The target was the minor capsid protein from Heliobacteriaceae.

Target sequence: MKVMDLIQYLCNRVEAVYFANRFPPTGPDDCVVVTIFGGGPPDRNIRRPSFQVMVRSKHPAQAEQKAGEFLDMLHQKRGFQIGSEQVILCNAQNSAPLYAGTDENGRSFYSVNFSILLEVD

Starting nanobody (VHH), numbered sequentially along the chain: QWQLVESGGGLVQAGGSLRLSCTASGFTFRLYHMGWYRQTAGNEREWVAFISFAGSKVYADSVKGRFTISRDNAKNTVYLQMNSLKPEDTAVYYCAAFAVSNPDLQHWGQGTPVTVSS

Here is the predicted structure of the unmutated complex.
Amino acid sequence: MKVMDLIQYLCNRVEAVYFANRFPPTGPDDCVVVTIFGGGPPDRNIRRPSFQVMVRSKHPAQAEQKAGEFLDMLHQKRGFQIGSEQVILCNAQNSAPLYAGTDENGRSFYSVNFSILLEVD
Amino acid sequence: QWQLVESGGGLVQAGGSLRLSCTASGFTFRLYHMGWYRQTAGNEREWVAFISFAGSKVYADSVKGRFTISRDNAKNTVYLQMNSLKPEDTAVYYCAAFAVSNPDLQHWGQGTPVTVSS
């Protein structure tokens, strides 16, 4: 699973400014970072990646609400594609967005984490 | 070599309108977010508007309802339509491009001055 394919899937469903892997050094206060992790071990043609959506906003309630939109959209979602890969199941790892701190510019962070079951050719 | 070239700035009366354009070259425009920033003398650059590579639009509170950002990927151009201009909108306006896949890769234009007279 490639991060740009995941971002393309997400940006069509949740309105936000998306970046891969890191927040920009300069740019909008309100944005979203997508990071893919290795997750669980492979099993033949099944892969178990995980990913995080980290939401940043100057408005704490807006950051929490936006993170909740990802949670609601993706938890227990079945039978969709990211790029050319078939997602069998996507589950949130937590029941609610996780508060992940505030930076020196007063921007609040909330994360949501997902486990994916992929079928690859 | 990449370039961002802003145009459309100038002098306008309060309540008037201007349309800024920014034409890009030297990078894959459709894979970049585009933004407009502005700066007054002695202050940091202030974010104005952002349009994602997929077309989602975000505005600073101070310009919502008055400014509209748009993009034309066929022309490698981003626009800022500025309506109901106020003297407080007087600034140098900068076009910026931000790579989705590499947030450290940013491109900035030279700026175009906008003056709103009362």
């Amino acid at each position: 699973m490639k991060v740009m394919d995941l971002i393309q899937y997400l940006c069509n469903r949740v309105e936000a400014v998306y970046f891969a892997n890191r927040f920009p050094p300069t740019g909008p206060d309100d944005c979203v970072v997508v990071t893919i992790f290795g997750g669980g071990p492979p099993d033949r043609n099944i892969r178990r990646p995980s990913f995080q959506v980290m939401v940043r906003s100057k408005h704490p309630a807006q950051a929490e609400q936006k993170a909740g939109e990802f949670l609601d959209m993706l938890h227990q979602k079945r039978g969709f594609q990211i790029g050319s890969e078939q997602v069998i199941l996507c589950n949130a790892q937590n029941s609610a967005p996780l508060y992940a701190g505030t930076d020196e510019n007063g921007r609040s962070f909330y994360s949501v984490n997902f486990s994916i079951l992929l079928e690859v050719d | 070599q990449w370039q961002l070239v802003e145009s459309g700035g100038g002098l306008v009366q309060a309540g008037g309108s201007l349309r800024l354009s920014c034409t890009a070259s030297g990078f894959t425009f459709r894979l970049y977010h585009m933004g407009w920033y502005r700066q007054t003398a002695g202050n940091e650059r202030e974010w104005v508007a952002f349009i994602s590579f997929a077309g989602s639009k975000v505005y600073a509170d101070s310009v919502k309802g008055r400014f509209t950002i748009s993009r034309d990927n066929a022309k490698n151009t981003v626009y800022l339509q500025m309506n109901s201009l106020k003297p407080e909108d007087t600034a140098v306006y900068y076009c910026a491009a931000f790579a989705v896949s590499n947030p450290d890769l940013q491109h900035w234009g030279q700026g175009t001055p906008v003056t709103v007279s009362s």

All structures and binding outcomes described here were computed predictions, and none was measured in an experiment.

## Mutant D104F

In the binder's CDR3, D104 formed a salt bridge with target R22. Under D104F, predicted binding was essentially unaffected. The phenyl ring gave up the salt bridge and rested against target R22 and P25, so the new packing may have made up for the lost charge pair. The mutation was not kept.

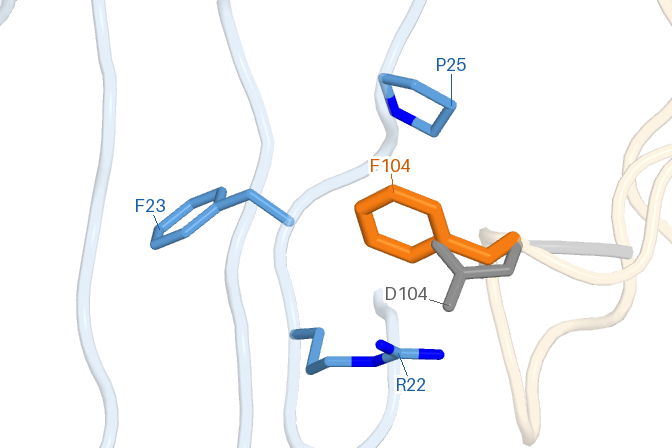
D104F beside target R22, F23 and P25, with the old side chain in gray, the new one in orange and target residues in blue. Throughout, dashed lines are the polar contacts of just the one model drawn; the text follows the consensus of the predictions, so the two can differ.

## Mutant P103F

P103F replaced a CDR3 proline that lay against target F19, R22 and P24. The mutant was predicted to underperform the best design so far and was dropped. Phenylalanine kept those partners and reached target F23 and P25, but the interface shifted: binder W47 and V58 gained contacts while H33, S56 and F98 lost some. The larger ring probably disturbed a fit that compact, rigid proline supported.

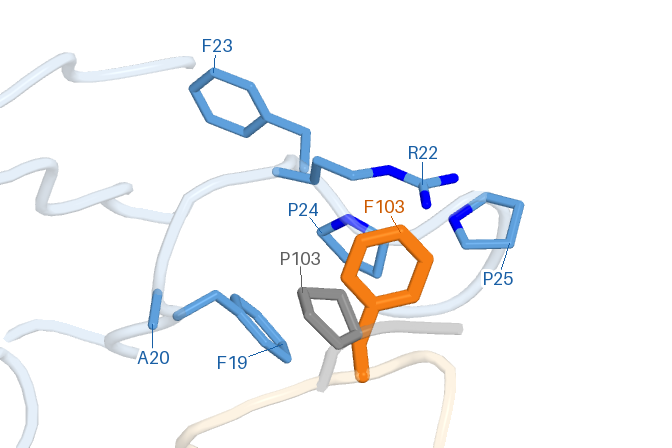
P103F with target F19, A20, R22, F23, P24 and P25.

## Mutant S101W

S101 of CDR3 touched M4, on a target helix. When the S101W mutant was compared with the best design so far, its computed binding was equivalent. Tryptophan still reached only M4, while binder F98 lost its packing on target F19 and G27, and binder Q106 its hydrogen bond to the target T26 backbone. The added bulk seemed to bring no net benefit, and serine stayed.

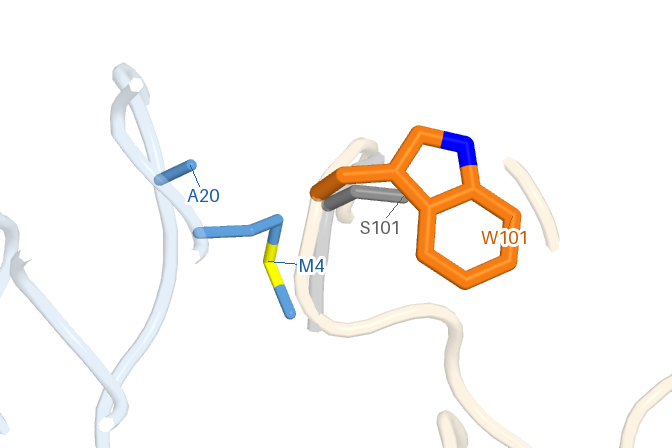
S101W with target M4 and A20.

## Mutant S101V

S101V put a small, branched hydrophobic residue in place of the same serine beside target M4. Modelled binding was little changed by it. Valine kept that contact and binder F53 now also met M4, but binder F98 parted from target F19. Greater hydrophobicity at this position apparently offered little, and the mutation was set aside.

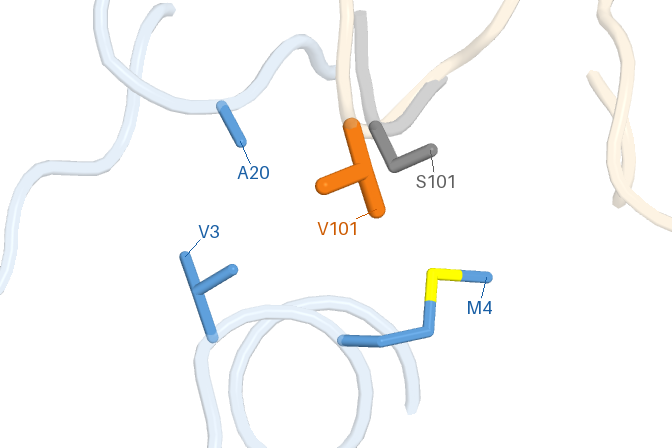
S101V with target V3, M4 and A20.

## Mutant V100K

V100 in CDR3 leaned on target M4 and I7 and shared a backbone hydrogen bond with target A20. The predicted effect of V100K was neutral, and it was not adopted. Lysine retained M4 and the backbone bond but lost I7. Binder Y37 and W47 gained contacts along the target's T26 to D29 loop, while binder P103 and Q106 lost some of theirs. These changes may have roughly cancelled.

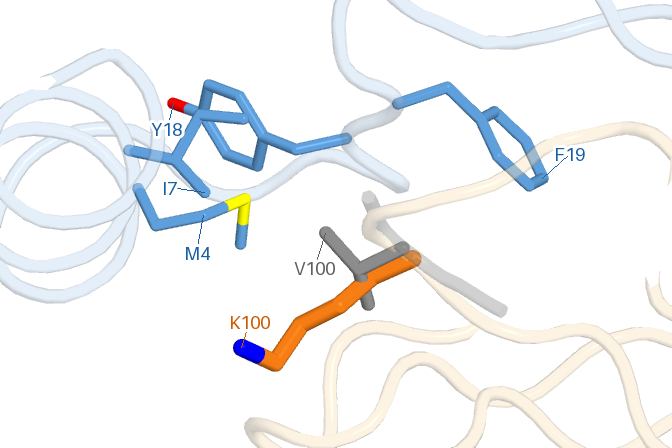
V100K with target M4, I7, Y18 and F19.

## Mutant D104E

D104E lengthened the acidic CDR3 side chain that paired with target R22. Under this mutation, expected binding was about the same. Glutamate preserved the salt bridge and added packing against the arginine. Together with D104F, this suggested a tolerant position where either charge pairing or nonpolar contact would serve. Aspartate was retained.

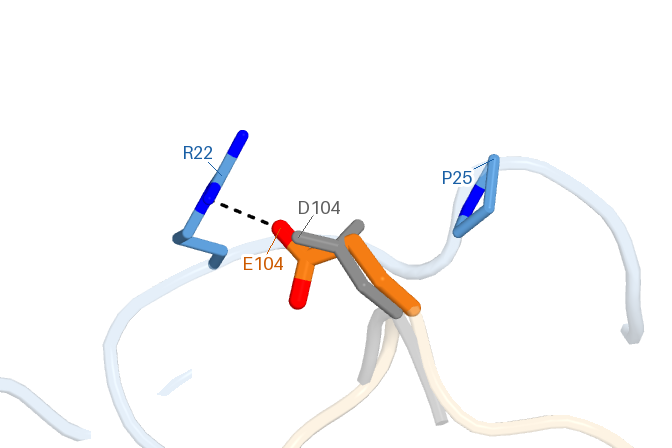
D104E with target R22 and P25.

## Mutant V100I

V100I added a carbon to the CDR3 valine that contacted target M4 and I7 and bonded to the A20 backbone. In the prediction, this binder fell short of the best design so far. Isoleucine kept all those interactions, so the local contacts did not explain the result. Farther away, binder W47 gained target P28, but binder F98 lost target G27 and binder Q106 lost its bond to the T26 backbone, perhaps reflecting a less favorable seating. Valine stayed.

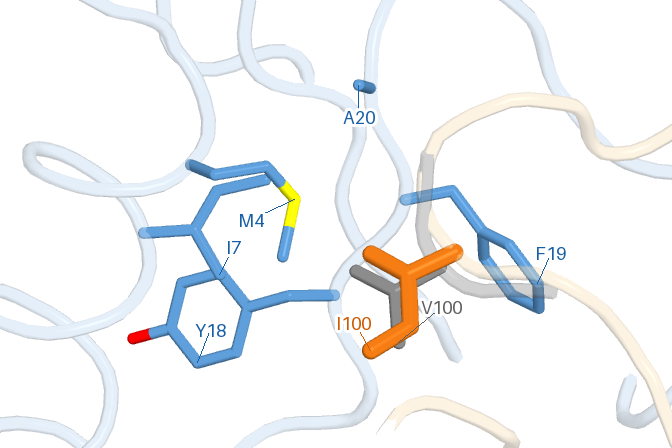
V100I with target M4, I7, Y18, F19 and A20.

## Mutant F53M

F53 in CDR2 sat against I7 and C11 of the target helix. Set against the best design so far, the F53M mutant was predicted to bind about equally well. Methionine held C11 but not I7, and binder S56 gained a hydrogen bond to target E15. A flexible hydrophobic chain seemed an adequate substitute for the ring, but it was not carried forward.

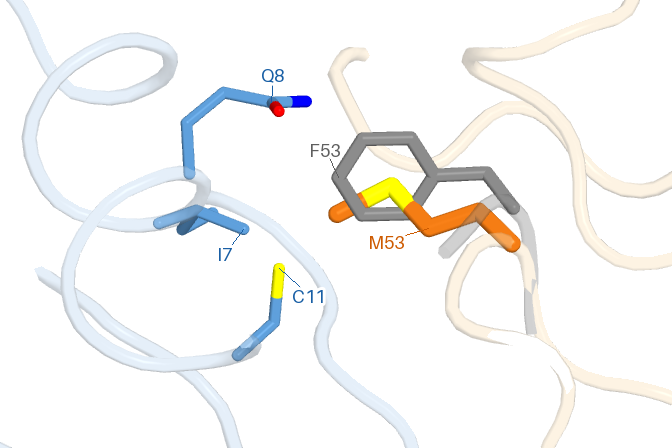
F53M with target I7, Q8 and C11.

## Mutant P103K

P103K introduced a long, positively charged side chain where the CDR3 proline met target F19, R22 and P24. Predicted binding was greatly diminished by it, and it was discarded. No reliable bound arrangement emerged, so new contacts could not be assigned. As with P103F, losing proline's shape was a plausible cause, here possibly compounded by repulsion from R22.

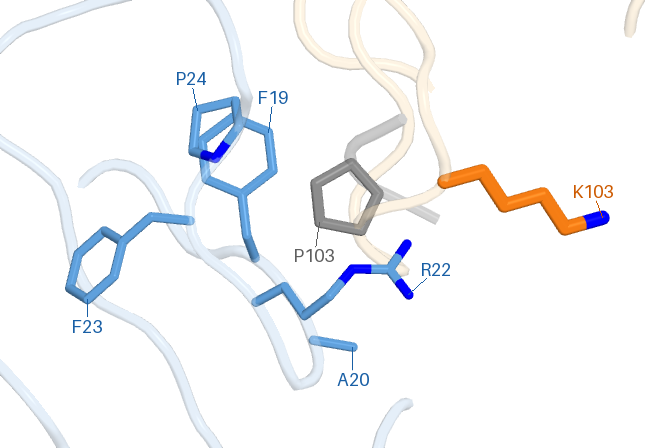
P103K laid onto the earlier design's pose, with target F19, A20, R22, F23 and P24.

## Mutant H33W

H33 in CDR1 contacted V17 and F19 on a target strand and hydrogen-bonded to the backbone of Y18 between them. The computed effect of H33W was strongly negative. The mutant could not be placed on the target with confidence. The bulkier indole presumably could not match histidine's combination of close fit and hydrogen bonding, and histidine was kept.

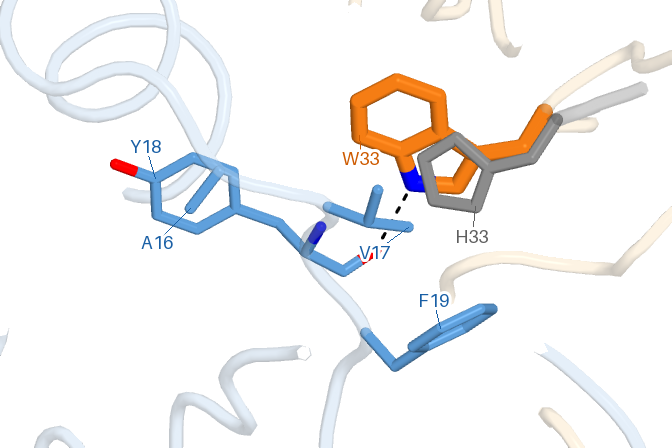
H33W with target A16, V17, Y18 and F19.

## Mutant S101E

S101E placed an acidic residue at the CDR3 serine that touched target M4. Under this mutation, predicted binding was far better, and the mutant became the best design so far. Glutamate still contacted only M4 and formed no salt bridge, leaving the gain unexplained by contacts. Since tryptophan and valine had made little difference, the negative charge may have mattered, perhaps through longer-range electrostatics.

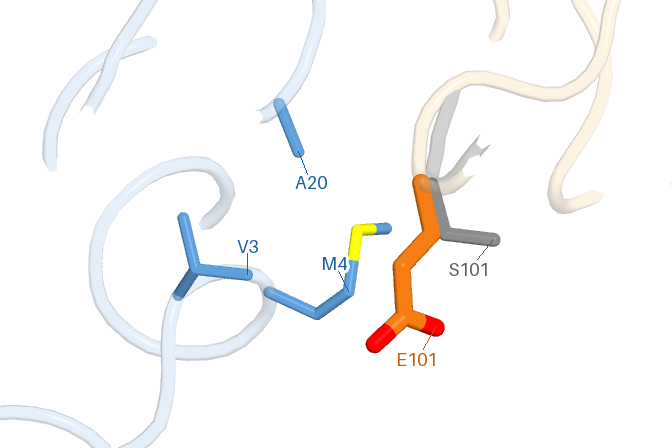
S101E with target V3, M4 and A20.

## Mutant Q106E

With E101 in place, Q106E altered a CDR3 glutamine that lay against target P25 and hydrogen-bonded to T26. The resulting binder was modelled as weaker than the best design so far and was not kept. Glutamate preserved both interactions and added packing on T26, so the contacts gave no clear cause. One possibility was the cost of partly burying a charge against an uncharged stretch of loop.

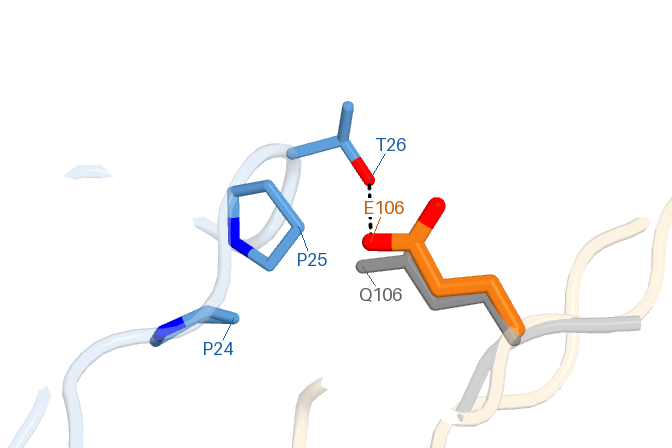
Q106E with target P24, P25 and T26.

## Mutant F53W

F53W enlarged the CDR2 ring that rested on target I7 and C11. Compared with the best design so far, the mutant's predicted binding was far worse. Tryptophan spread over more of the target helix, touching M4, I7, Q8 and C11. Wider contact evidently did not ensure a better fit, and the indole may have been too large to sit comfortably there. The mutation was rejected.

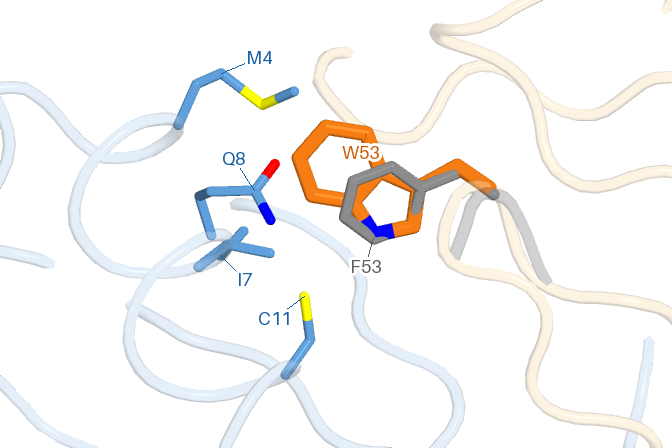
F53W with target M4, I7, Q8 and C11.

## Mutant F53L

F53L exchanged the same ring, in contact with target I7 and C11, for a shorter, branched side chain. Computed binding was reduced by it, and phenylalanine stayed. Leucine made no consistent contact with the target, although binder Y37 gained a bond to the target T26 backbone and binder W47 met target P28 and D29. Unlike methionine, leucine probably lacked the reach to engage the helix.

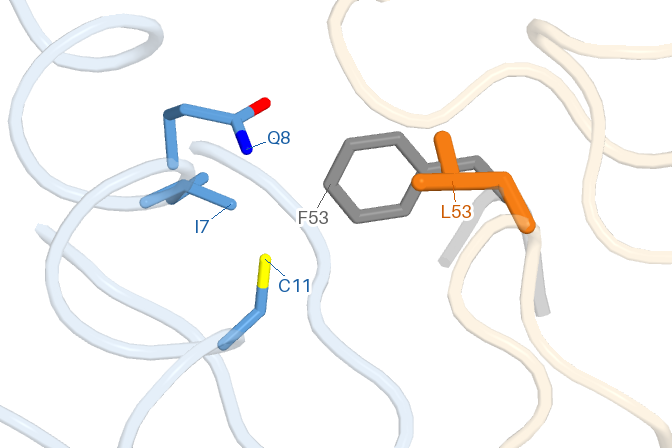
F53L with target I7, Q8 and C11.

## Mutant F53N

F53N set a small polar amide where the CDR2 phenylalanine met target I7 and C11. Its effect on predicted binding was negative, and it was dropped. Asparagine found no stable partner, and a hydrogen bond gained between binder N102 and target R22 did not compensate. The series suggested that this site needed a hydrophobic side chain long enough to reach the helix but less bulky than tryptophan.

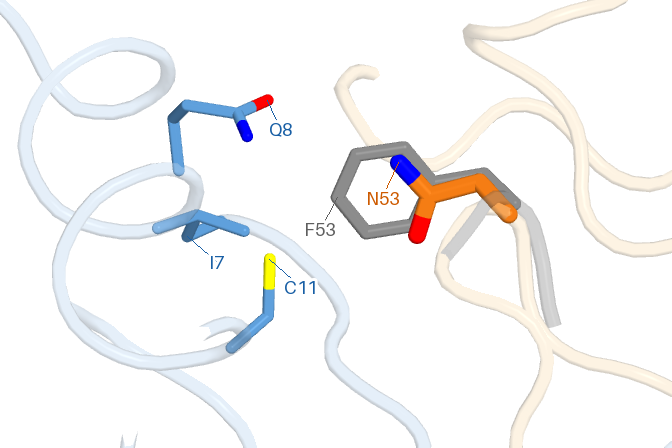
F53N with target I7, Q8 and C11.

## Mutant E101Q

E101Q removed the charge from the CDR3 glutamate beside target M4 while nearly preserving its shape. Under this mutation, modelled binding was worse. Glutamine touched M4 just as glutamate had, which strengthened the inference that the negative charge was the useful feature at this position. E101 was retained.

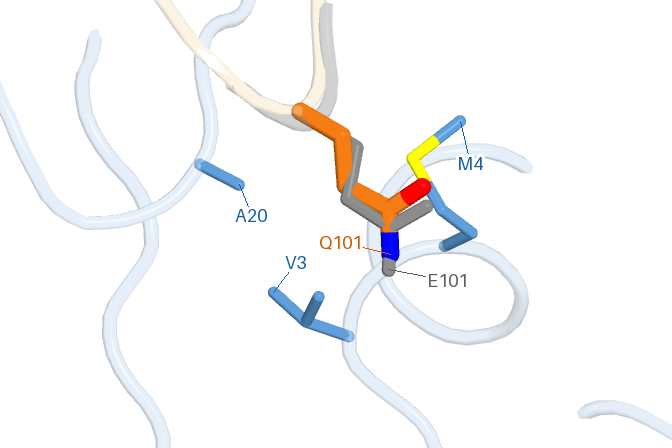
E101Q with target V3, M4 and A20.

## Mutant F98H

F98H changed a CDR3 phenylalanine that, in the E101 design, only grazed target F19 and T26. The mutant was predicted to outperform the best design so far and took its place. Histidine made similarly marginal contact, but Y37 in the binder's framework gained packing on target T26 and hydrogen bonds to T26 and the G27 backbone. The benefit was probably indirect, with the smaller, more polar ring letting the target loop settle against the framework.

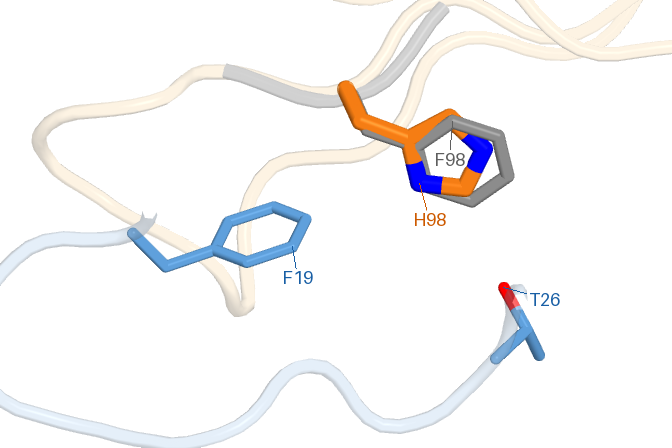
F98H with target F19 and T26.

## Mutant V100P

V100P replaced the CDR3 valine that touched target M4 and I7 and bonded to the A20 backbone. Against the best design so far, which carried H98 and E101, its computed binding was better, and the mutation was kept. Proline lost I7 but retained M4 and the backbone bond. Binder W47 gained packing and a hydrogen bond with target D29, binder F50 traded target F19 for G27, and binder Y37 gave up its T26 hydrogen bond and G27 packing. As neither lysine nor isoleucine had helped, proline may have acted by holding CDR3 in a suitable conformation.

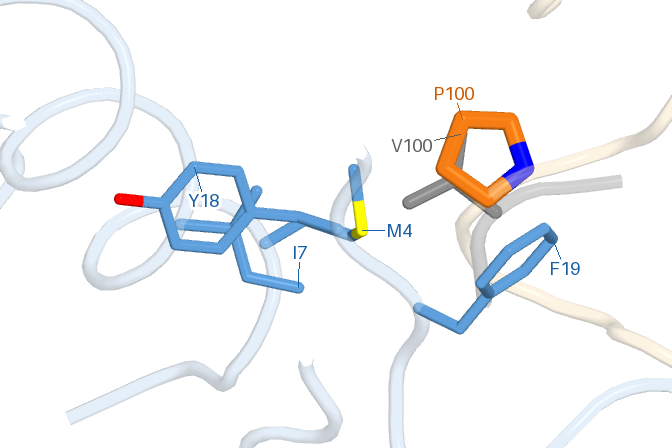
V100P with target M4, I7, Y18 and F19.

## What the predictions favored

The best design overall combined F98H+V100P+S101E. It was predicted to bind far better than the starting nanobody, and its interface was modelled with confidence.

Final sequence: QWQLVESGGGLVQAGGSLRLSCTASGFTFRLYHMGWYRQTAGNEREWVAFISFAGSKVYADSVKGRFTISRDNAKNTVYLQMNSLKPEDTAVYYCAAHAPENPDLQHWGQGTPVTVSS

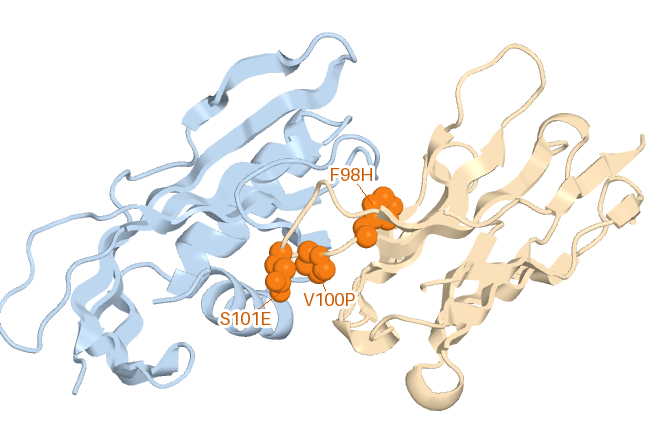
The whole final complex, with the target in pale blue, the binder in pale orange and the side chains that differ from the start as orange spheres.

The predictions favored a binder that engaged the target's helix, strand and following loop together. On the helix, they favored a hydrophobic residue of suitable reach at binder position 53, facing target I7 and C11: phenylalanine, with methionine comparable in the starting background. Beside target M4, they preferred negatively charged glutamate at 101 and proline at 100, where the backbone bond to target A20 persisted in every variant.

Along the strand and loop, the preferred binder residues were histidine at 33, bonded to the target Y18 backbone, and proline at 103, against target F19, R22 and P24. Histidine at 98 and neutral glutamine at 106 suited the target loop around T26, which binder Y37, W47, F50 and W108 also contacted, although those positions were never varied. Position 104 accepted either acidic residue or phenylalanine.

The predictions argued against tryptophan at 33 or 53, shorter side chains at 53, isoleucine at 100, loss of the charge at 101, phenylalanine or lysine at 103, and glutamate at 106. Overall, they rewarded fit, loop shape and well-placed charge more than added bulk.